# A nanobody against an AraC-type arabinose-binding domain: design review

## The starting design and how it sat

The starting design was a nanobody (VHH) modelled against an AraC-type arabinose-binding/dimerisation domain-containing protein from Paenibacillaceae. It lay across several of the target's strands and their adjoining loops, using all three CDRs and part of its framework.

Target sequence: MKLFNLESHLHEKDKYMAPLTAFEKTKVVQIQLTAGNGIPDHMANADLLIVVQKGIVVFEVAGERVELTPSQMLYMEPKEQHSLQAVDDVELLLIRVER

Starting design: QVQLQESGGGLEQPGGSLRLSCATSGVDFDDYIIGWYRQAPGKQRELVATFTRGGLIYYADFVEGRFTISRDNAKNTVYLQMNGLRPEDTAVYYCHAVDTRRRGGDLEHYWGQGTQVTVSS

In silico complex, binder last:
Amino acid sequence: MKLFNLESHLHEKDKYMAPLTAFEKTKVVQIQLTAGNGIPDHMANADLLIVVQKGIVVFEVAGERVELTPSQMLYMEPKEQHSLQAVDDVELLLIRVER
Amino acid sequence: QVQLQESGGGLEQPGGSLRLSCATSGVDFDDYIIGWYRQAPGKQRELVATFTRGGLIYYADFVEGRFTISRDNAKNTVYLQMNGLRPEDTAVYYCHAVDTRRRGGDLEHYWGQGTQVTVSS
């Protein structure tokens, strides 16, 4: 088994994005953003799951805005165009599963 | 026009209670993220509690069950009930709203003028 300690890097960086682990067709990436920062529109050729650990982020997916908190998980299909903007400092996990 | 006006701050003893109010205008609670931030002297502003557009509530970890956010849609008012006050809760408390109705572009943030909360030994 592997245990991962999820630490904040936002005292040092406005944006932090780094791989956490990978196995088979799955990659898990840490993403952390200070309030007001974001990632512009893009898409991926993979199923995407977003889990928020802390904070609040707004995703815009195919022209629809949704708010994510630690009480929710977001799923996006391959090639769905999306962007995100942190409302408050946010720490999240991106789980990418290739088909 | 969005307007946010806080009230209810003051001086309290440790372990005491205060209730903050944010009177809003131009805010539809179904279309806005709305809640409370605070800023202590020399520190960055930090989230305390907020409602999502769908009415889910998020609390910062430091709240530790001591504060409760609520709202009264008929009065266009958001509340923060603060119990178990500690000296580290001393800060200016701000009402905050984010307009999520408009698609595209940057999120639009609105802030009140703040109300001072002081907790002294």

Residues are numbered sequentially along each chain, not by an antibody scheme. Every structure and effect on binding described here was predicted by computer, and none was measured.

The binder's CDR3 relied heavily on its backbone, which formed hydrogen bonds from R102, G104, G105 and L107 to a site made up of target E60, R65 and Q85. Binder L107 also rested against target V58, while binder R103 met target G63 and binder H109 met target V87.

In CDR2, binder R53 engaged target R65 and E67, binder T50 lay against target I56, and binder L56 against target Q72. Binder Y58 covered target G55, I56 and P70. CDR1 placed I33 on target E67, and the framework's Y37 and L47 met target D88. Each variant was made from the best design up to that point, called the current lead, and compared with it.

## CDR3 and the edge of the interface

The first variant changed G to F at position 104 of the binder and came out behind in the prediction. The glycine's backbone had hydrogen-bonded to target E60 and R65, whereas with phenylalanine the nanobody could not be placed reliably. Glycine permits close approaches and backbone angles that are difficult for other residues, and this stretch of CDR3 may have depended on that freedom.

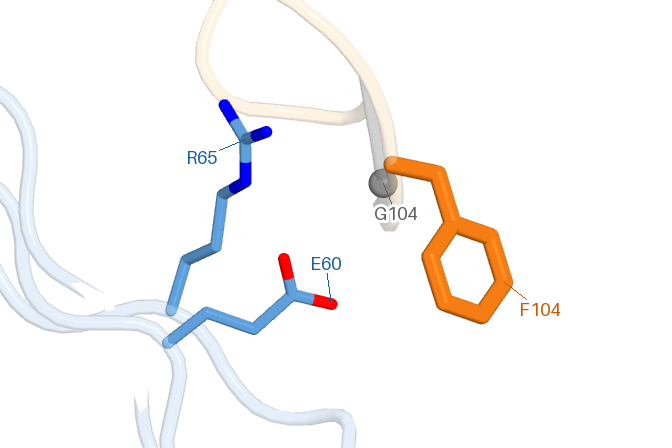
G to F at binder position 104, with the old residue in gray, the new side chain in orange and target E60 and R65 in blue. The close-ups each come from a single predicted structure, whose polar contacts are dashed; the description keeps to bonds found in a majority of the models.

Replacing V with G at position 98, earlier in CDR3, put the design far behind. The valine had only grazed target V87, yet no dependable binding arrangement emerged without it. So light a contact hardly explains the loss, which suggests that the valine helped to support the shape of the loop.

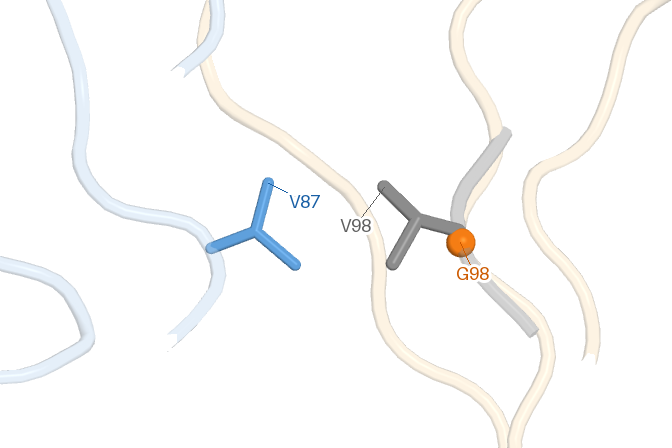
V to G at binder position 98 beside target V87, with the variant laid onto the earlier design's pose.

Two replacements came together next, D to N at position 30 in CDR1 and L to A at position 56 in CDR2, and the pair came out ahead in the prediction. Position 30 had no lasting contact with the target in either form. Binder L56 had rested on target Q72, while the smaller alanine only brushed target S71 and Q72.

The leucine's packing therefore seemed dispensable. The gain could have come from removing a negative charge, from trimming a side chain or from both, since neither was tried alone. This variant became the current lead.

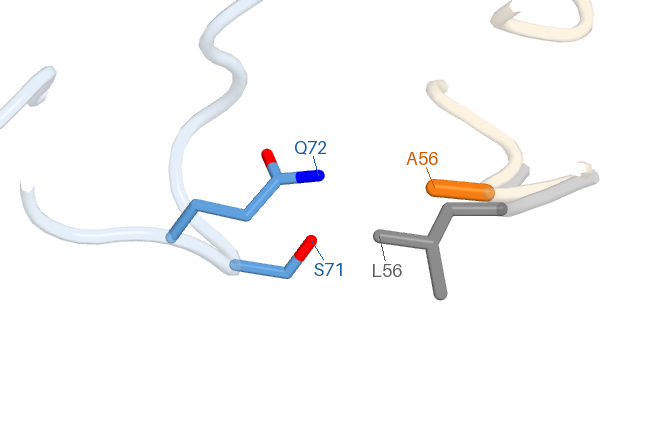
L to A at binder position 56, shown with target S71 and Q72.

A variant with V to F at position 98 fell far behind the new lead. The valine's faint contact with target V87 gave way to a complex with no trustworthy placement. Both removing and enlarging this side chain had now fared badly, so it plausibly filled a space of limited size near the base of CDR3.

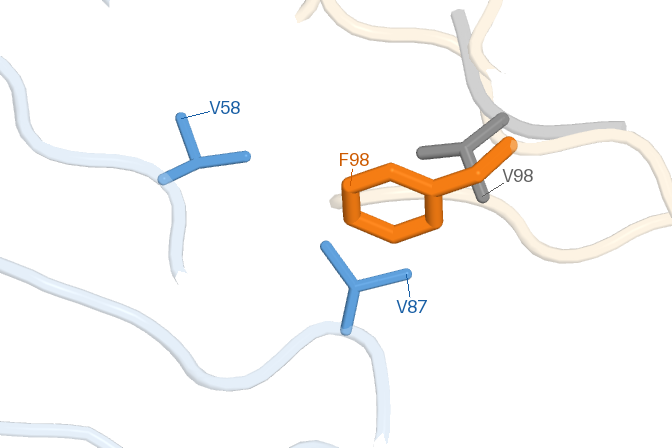
V to F at binder position 98, shown with target V58 and V87.

## The loops around target I56 and E67

Changing I to L at position 33 in CDR1 moved the design ahead in the prediction. In the current lead, isoleucine had lain against target E67 and V87. Leucine kept the V87 contact and exchanged E67 for target I56, while binder T100 gained packing against target V58.

The two side chains have the same size but branch at different points. Leucine's shape probably let it settle between two hydrophobic partners, a better chemical match than a glutamate. The replacement was carried forward.

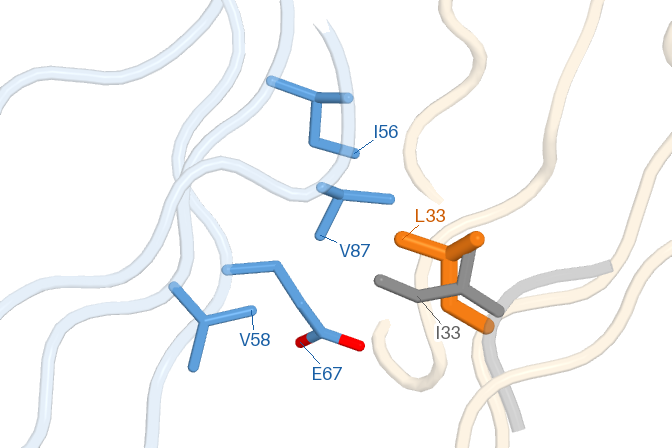
I to L at binder position 33, among target I56, V58, E67 and V87.

The next variant combined Y to H at position 58 in CDR2 with G to Y at position 105 in CDR3, and it came out behind. Binder Y58 had hydrogen-bonded to the backbone of target G55 and leaned on G55 and P70. Histidine lacked that bond and lay against target I56, T69 and P70.

The new tyrosine at 105 preserved the backbone bonds to target R65 and Q85, but neighbouring G104 lost its bond to R65. Either region could have been responsible for the setback.

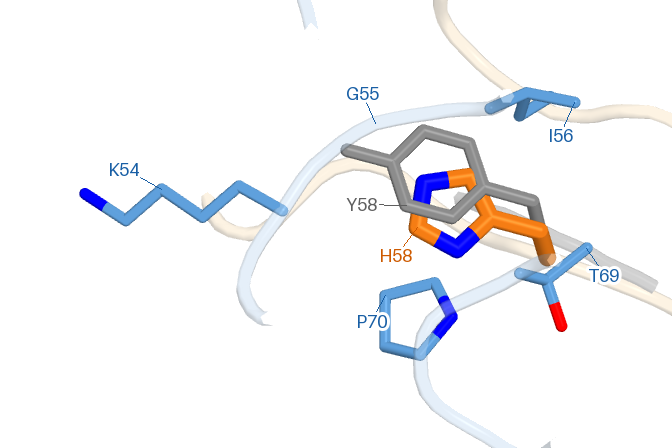
Y to H at binder position 58, with target K54, G55, I56, T69 and P70.

With T to K at position 100 and R to Q at position 102, both in CDR3, the design landed far behind in the prediction. T100 had fitted against target V58 and E67 and hydrogen-bonded to E67, while the backbone of R102 had bonded to target R65. The variant had no well-defined position on the target.

Threonine offers a methyl and a hydroxyl at short reach, which a long lysine may have been unable to imitate despite the nearby negative charge. The loss of the arginine could also have mattered.

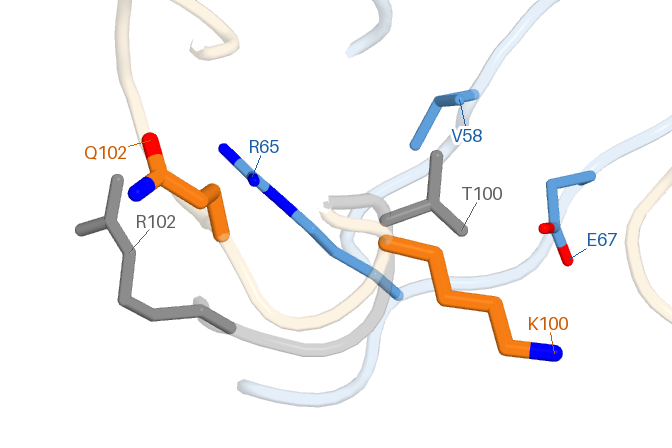
T to K at binder position 100 and R to Q at 102, laid onto the earlier design's pose with target V58, R65 and E67.

The replacement of L with R at position 33 also came out far behind. Leucine had bridged target I56 and V87, and arginine left the docking uncertain. A long, charged side chain was probably too bulky for this hydrophobic patch or too costly to bury there, even with target E67 nearby.

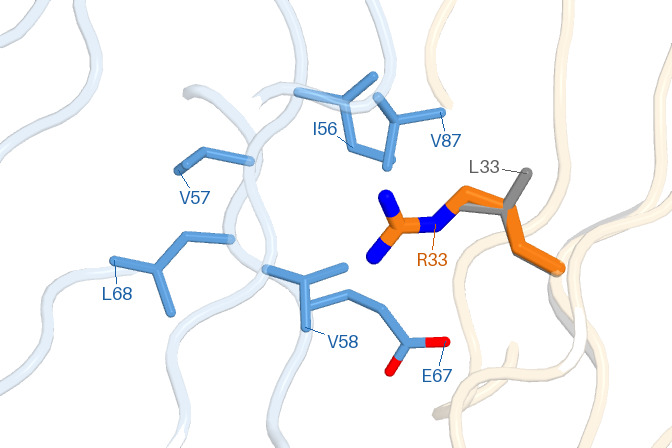
L to R at binder position 33, laid onto the earlier design's pose among target residues including I56, V58, E67 and V87.

Changing G to A at position 54 in CDR2 left the prediction about level. Both residues made only glancing contact with target E67. The extra methyl group appeared to be tolerated without adding anything, and the current lead kept its glycine.

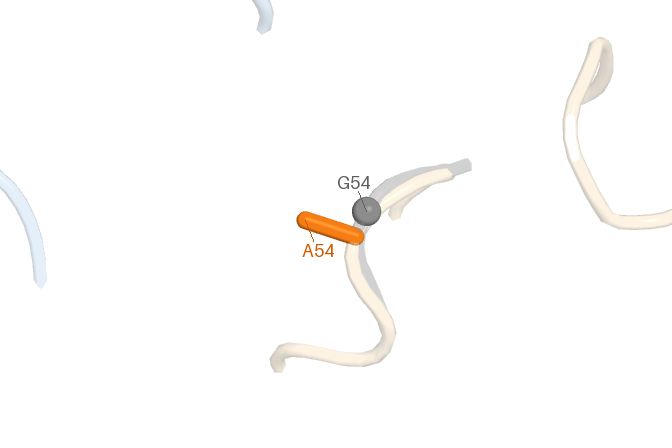
G to A at binder position 54, with no target residue close enough to be drawn.

## The surface from target P70 to V87

A variant carrying Y to K at position 58 finished far behind the current lead. Lysine rested only on target I56, giving up the tyrosine's hydrogen bond to target G55 and its packing on G55 and P70. The hydrogen bond from binder Y37 to target D88 disappeared as well, suggesting that the disturbance extended to the framework.

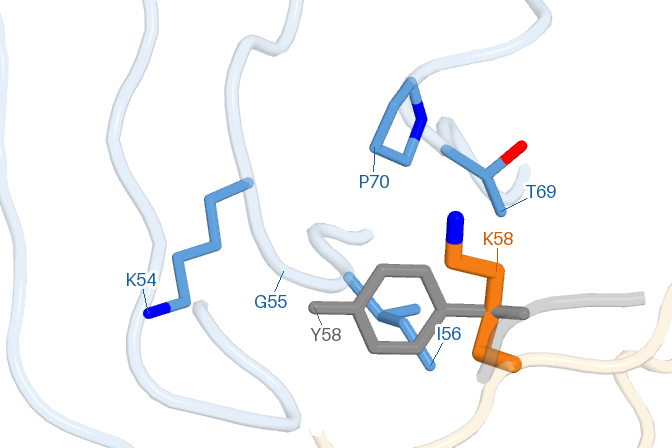
Y to K at binder position 58, with target K54, G55, I56, T69 and P70.

Replacing Y with I at position 58 likewise put the design far behind in the prediction. Isoleucine settled against target I56 and T69, without the tyrosine's contacts to target G55 and P70. Hydrophobic character alone was apparently not enough here.

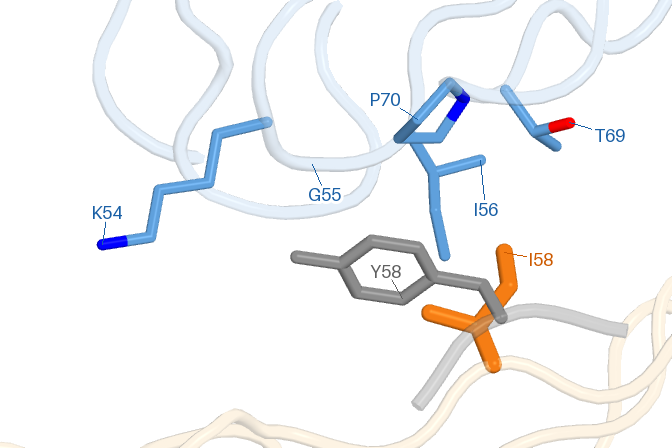
Y to I at binder position 58, near target G55, I56, T69 and P70.

At the base of CDR3, H to L at position 96 came out behind. Histidine had skimmed target V87, and leucine made no consistent contact with the target. Binder G54 gained a backbone hydrogen bond to target E67, showing that a new bond can accompany a poorer overall prediction. The histidine may have helped to position the loop, although the contacts did not establish that.

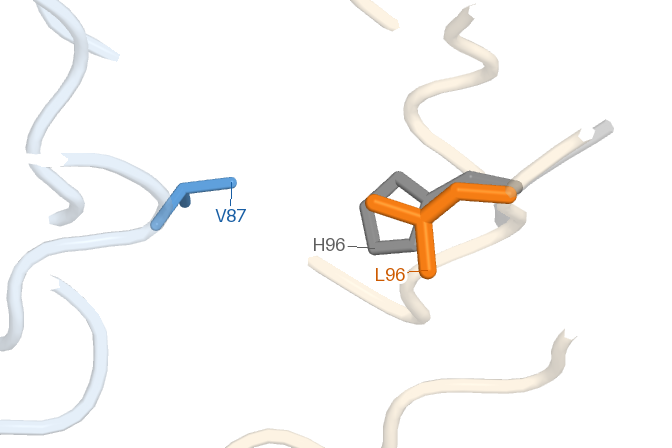
H to L at binder position 96, shown with target V87.

Pairing L to F at position 33 with G to S at position 104 left the design far behind. The current lead had used L33 to cover target I56 and V87, and the G104 backbone to bond with target E60 and R65. No convincing complex was found for the variant. Both replacements added bulk at the interface, so crowding was a reasonable explanation, but it could not be assigned to either one.

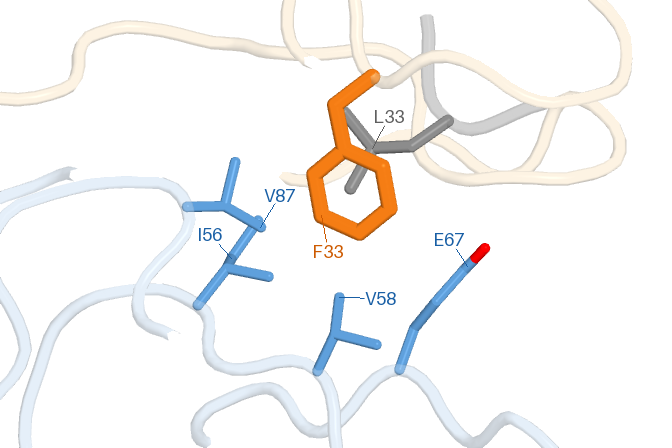
L to F at binder position 33, among target I56, V58, E67 and V87.

The variant with Y to V at position 58 came out roughly even with the current lead, which stayed unchanged. Valine traded the tyrosine's contacts at target G55 and P70 for packing on target I56 and T69, and binder G54 gained a backbone bond to target E67.

Isoleucine had touched the same target residues and fared much worse, so the local contacts did not explain the difference. The added backbone bond may have compensated. In any case, a comparable prediction was possible without an aromatic ring or the bond to target G55.

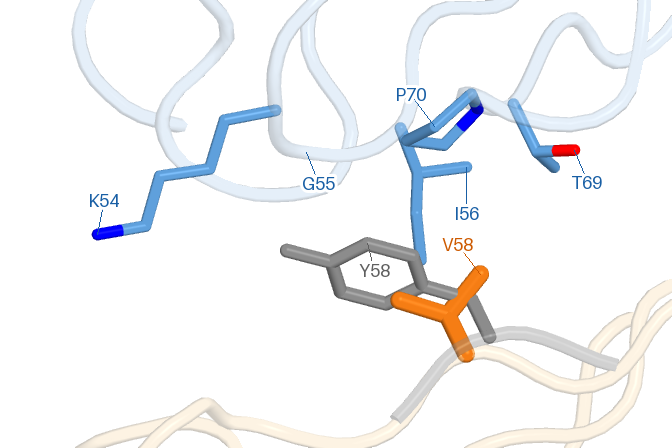
Y to V at binder position 58, near target G55, I56, T69 and P70.

## Charged residues around target G63 and R65

Changing R to Q at position 101 in CDR3 put the design neither ahead nor behind. The arginine had just reached target R65, and glutamine had no persistent contact. The charge at this position seemed to matter little, and the replacement was not carried forward.

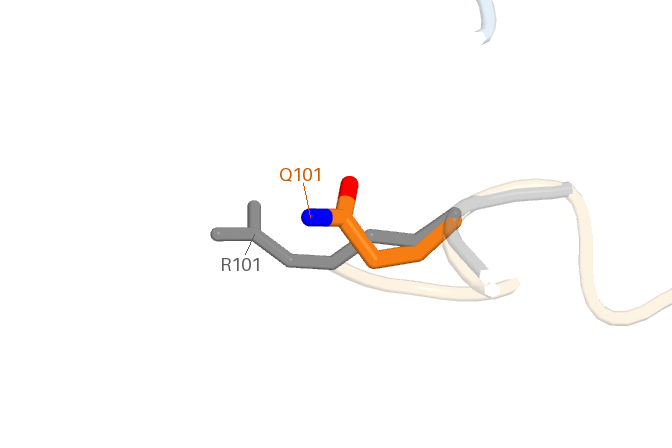
R to Q at binder position 101, with no target residue near enough to be shown.

In CDR2, R to I at position 53 came out far behind in the prediction. Arginine had hydrogen-bonded to the backbone of target R65 and engaged target E67 through packing, a salt bridge and a bond from its own backbone. With isoleucine, the nanobody's placement became unreliable. A short, nonpolar side chain supplies neither the charge nor the hydrogen-bond donors of arginine, which probably accounted for the loss.

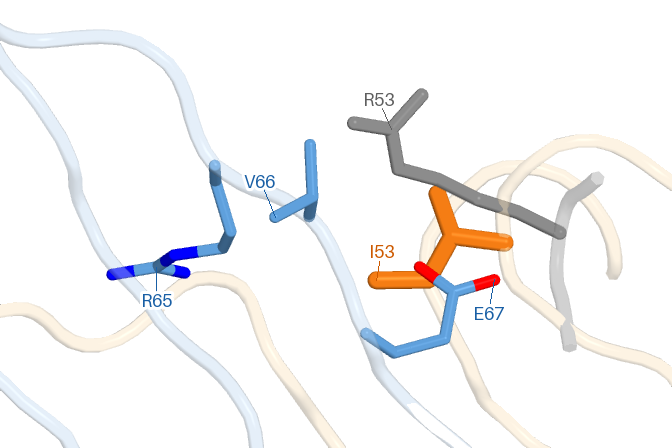
R to I at binder position 53, beside target R65, V66 and E67.

A replacement of R with E at position 103 in CDR3 sent the design far behind. The arginine had lain against target G63, while the glutamate variant found no secure arrangement. Target E60 and E64 flank that spot, so repulsion between negative charges was a plausible cause, even though the arginine had shown no salt bridge.

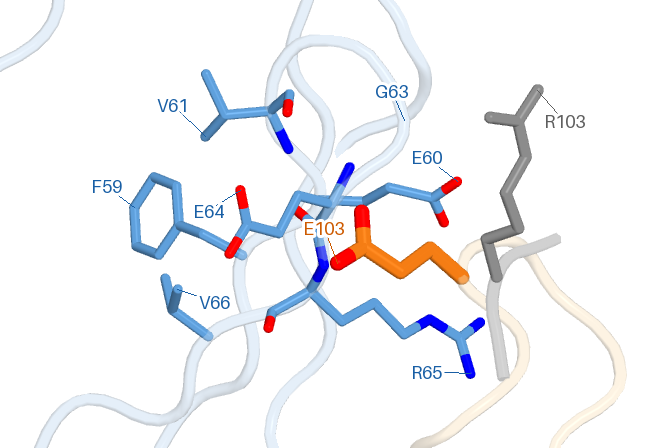
R to E at binder position 103, laid onto the earlier design's pose near target E60, G63, E64 and R65.

With D to N at position 99 in CDR3, the design came out ahead in the prediction and became the current lead. Aspartate had made marginal contact with target R65, and asparagine had no steady partner on the target, so direct contacts did not explain the gain. Removing a negative charge while keeping a similar shape may have suited a surface bearing target E60 and E67, or it may have altered the loop's internal bonding.

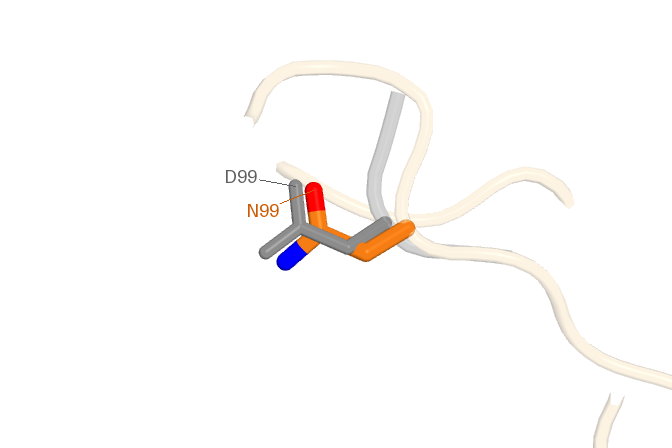
D to N at binder position 99, with no target residue close enough to be drawn.

## The interface as a whole

That last variant was the best overall and came out far ahead of the starting design, with a confidently predicted interface. It carried D to N at position 30, I to L at position 33, L to A at position 56 and D to N at position 99.

Final design: QVQLQESGGGLEQPGGSLRLSCATSGVDFNDYLIGWYRQAPGKQRELVATFTRGGAIYYADFVEGRFTISRDNAKNTVYLQMNGLRPEDTAVYYCHAVNTRRRGGDLEHYWGQGTQVTVSS

Most of the original contacts survived, including the CDR3 backbone bonds. Binder T52, G54 and T100 now also met target E67, and framework D61 formed a salt bridge with target K54. Binder R53 kept its hydrogen bonds and packing, although its salt bridge to target E67 no longer appeared.

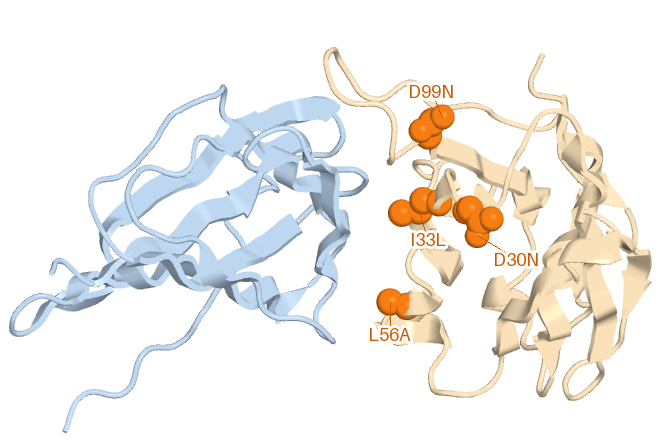
The final complex, with the target in pale blue, the binder in pale orange and the side chains that differ from the start as orange spheres.

## What the target wanted from a binder

The predictions favored a CDR3 whose backbone could bond along target E60, R65 and Q85, with glycines at binder positions 104 and 105 and with L107 against target V58. They also favored keeping binder H96 and V98, probably as supports for the loop. Around target E67, the best design used arginine at 53 and a small, polar threonine at 100. Leucine at 33 best suited the hydrophobic pair of target I56 and V87, while framework Y37 and L47, which were never varied, covered target D88. At binder position 58, only valine matched tyrosine among the replacements tried.

The predictions argued against bulk at binder position 104, a large size change at 98, arginine at 33, isoleucine at 53, lysine or isoleucine at 58, and a negative charge at 103. They favored modest changes that left the backbone bonding intact: a better-shaped aliphatic side chain at 33, a neutral amide at 99 and, as a pair, a neutral amide at 30 with a small side chain at 56.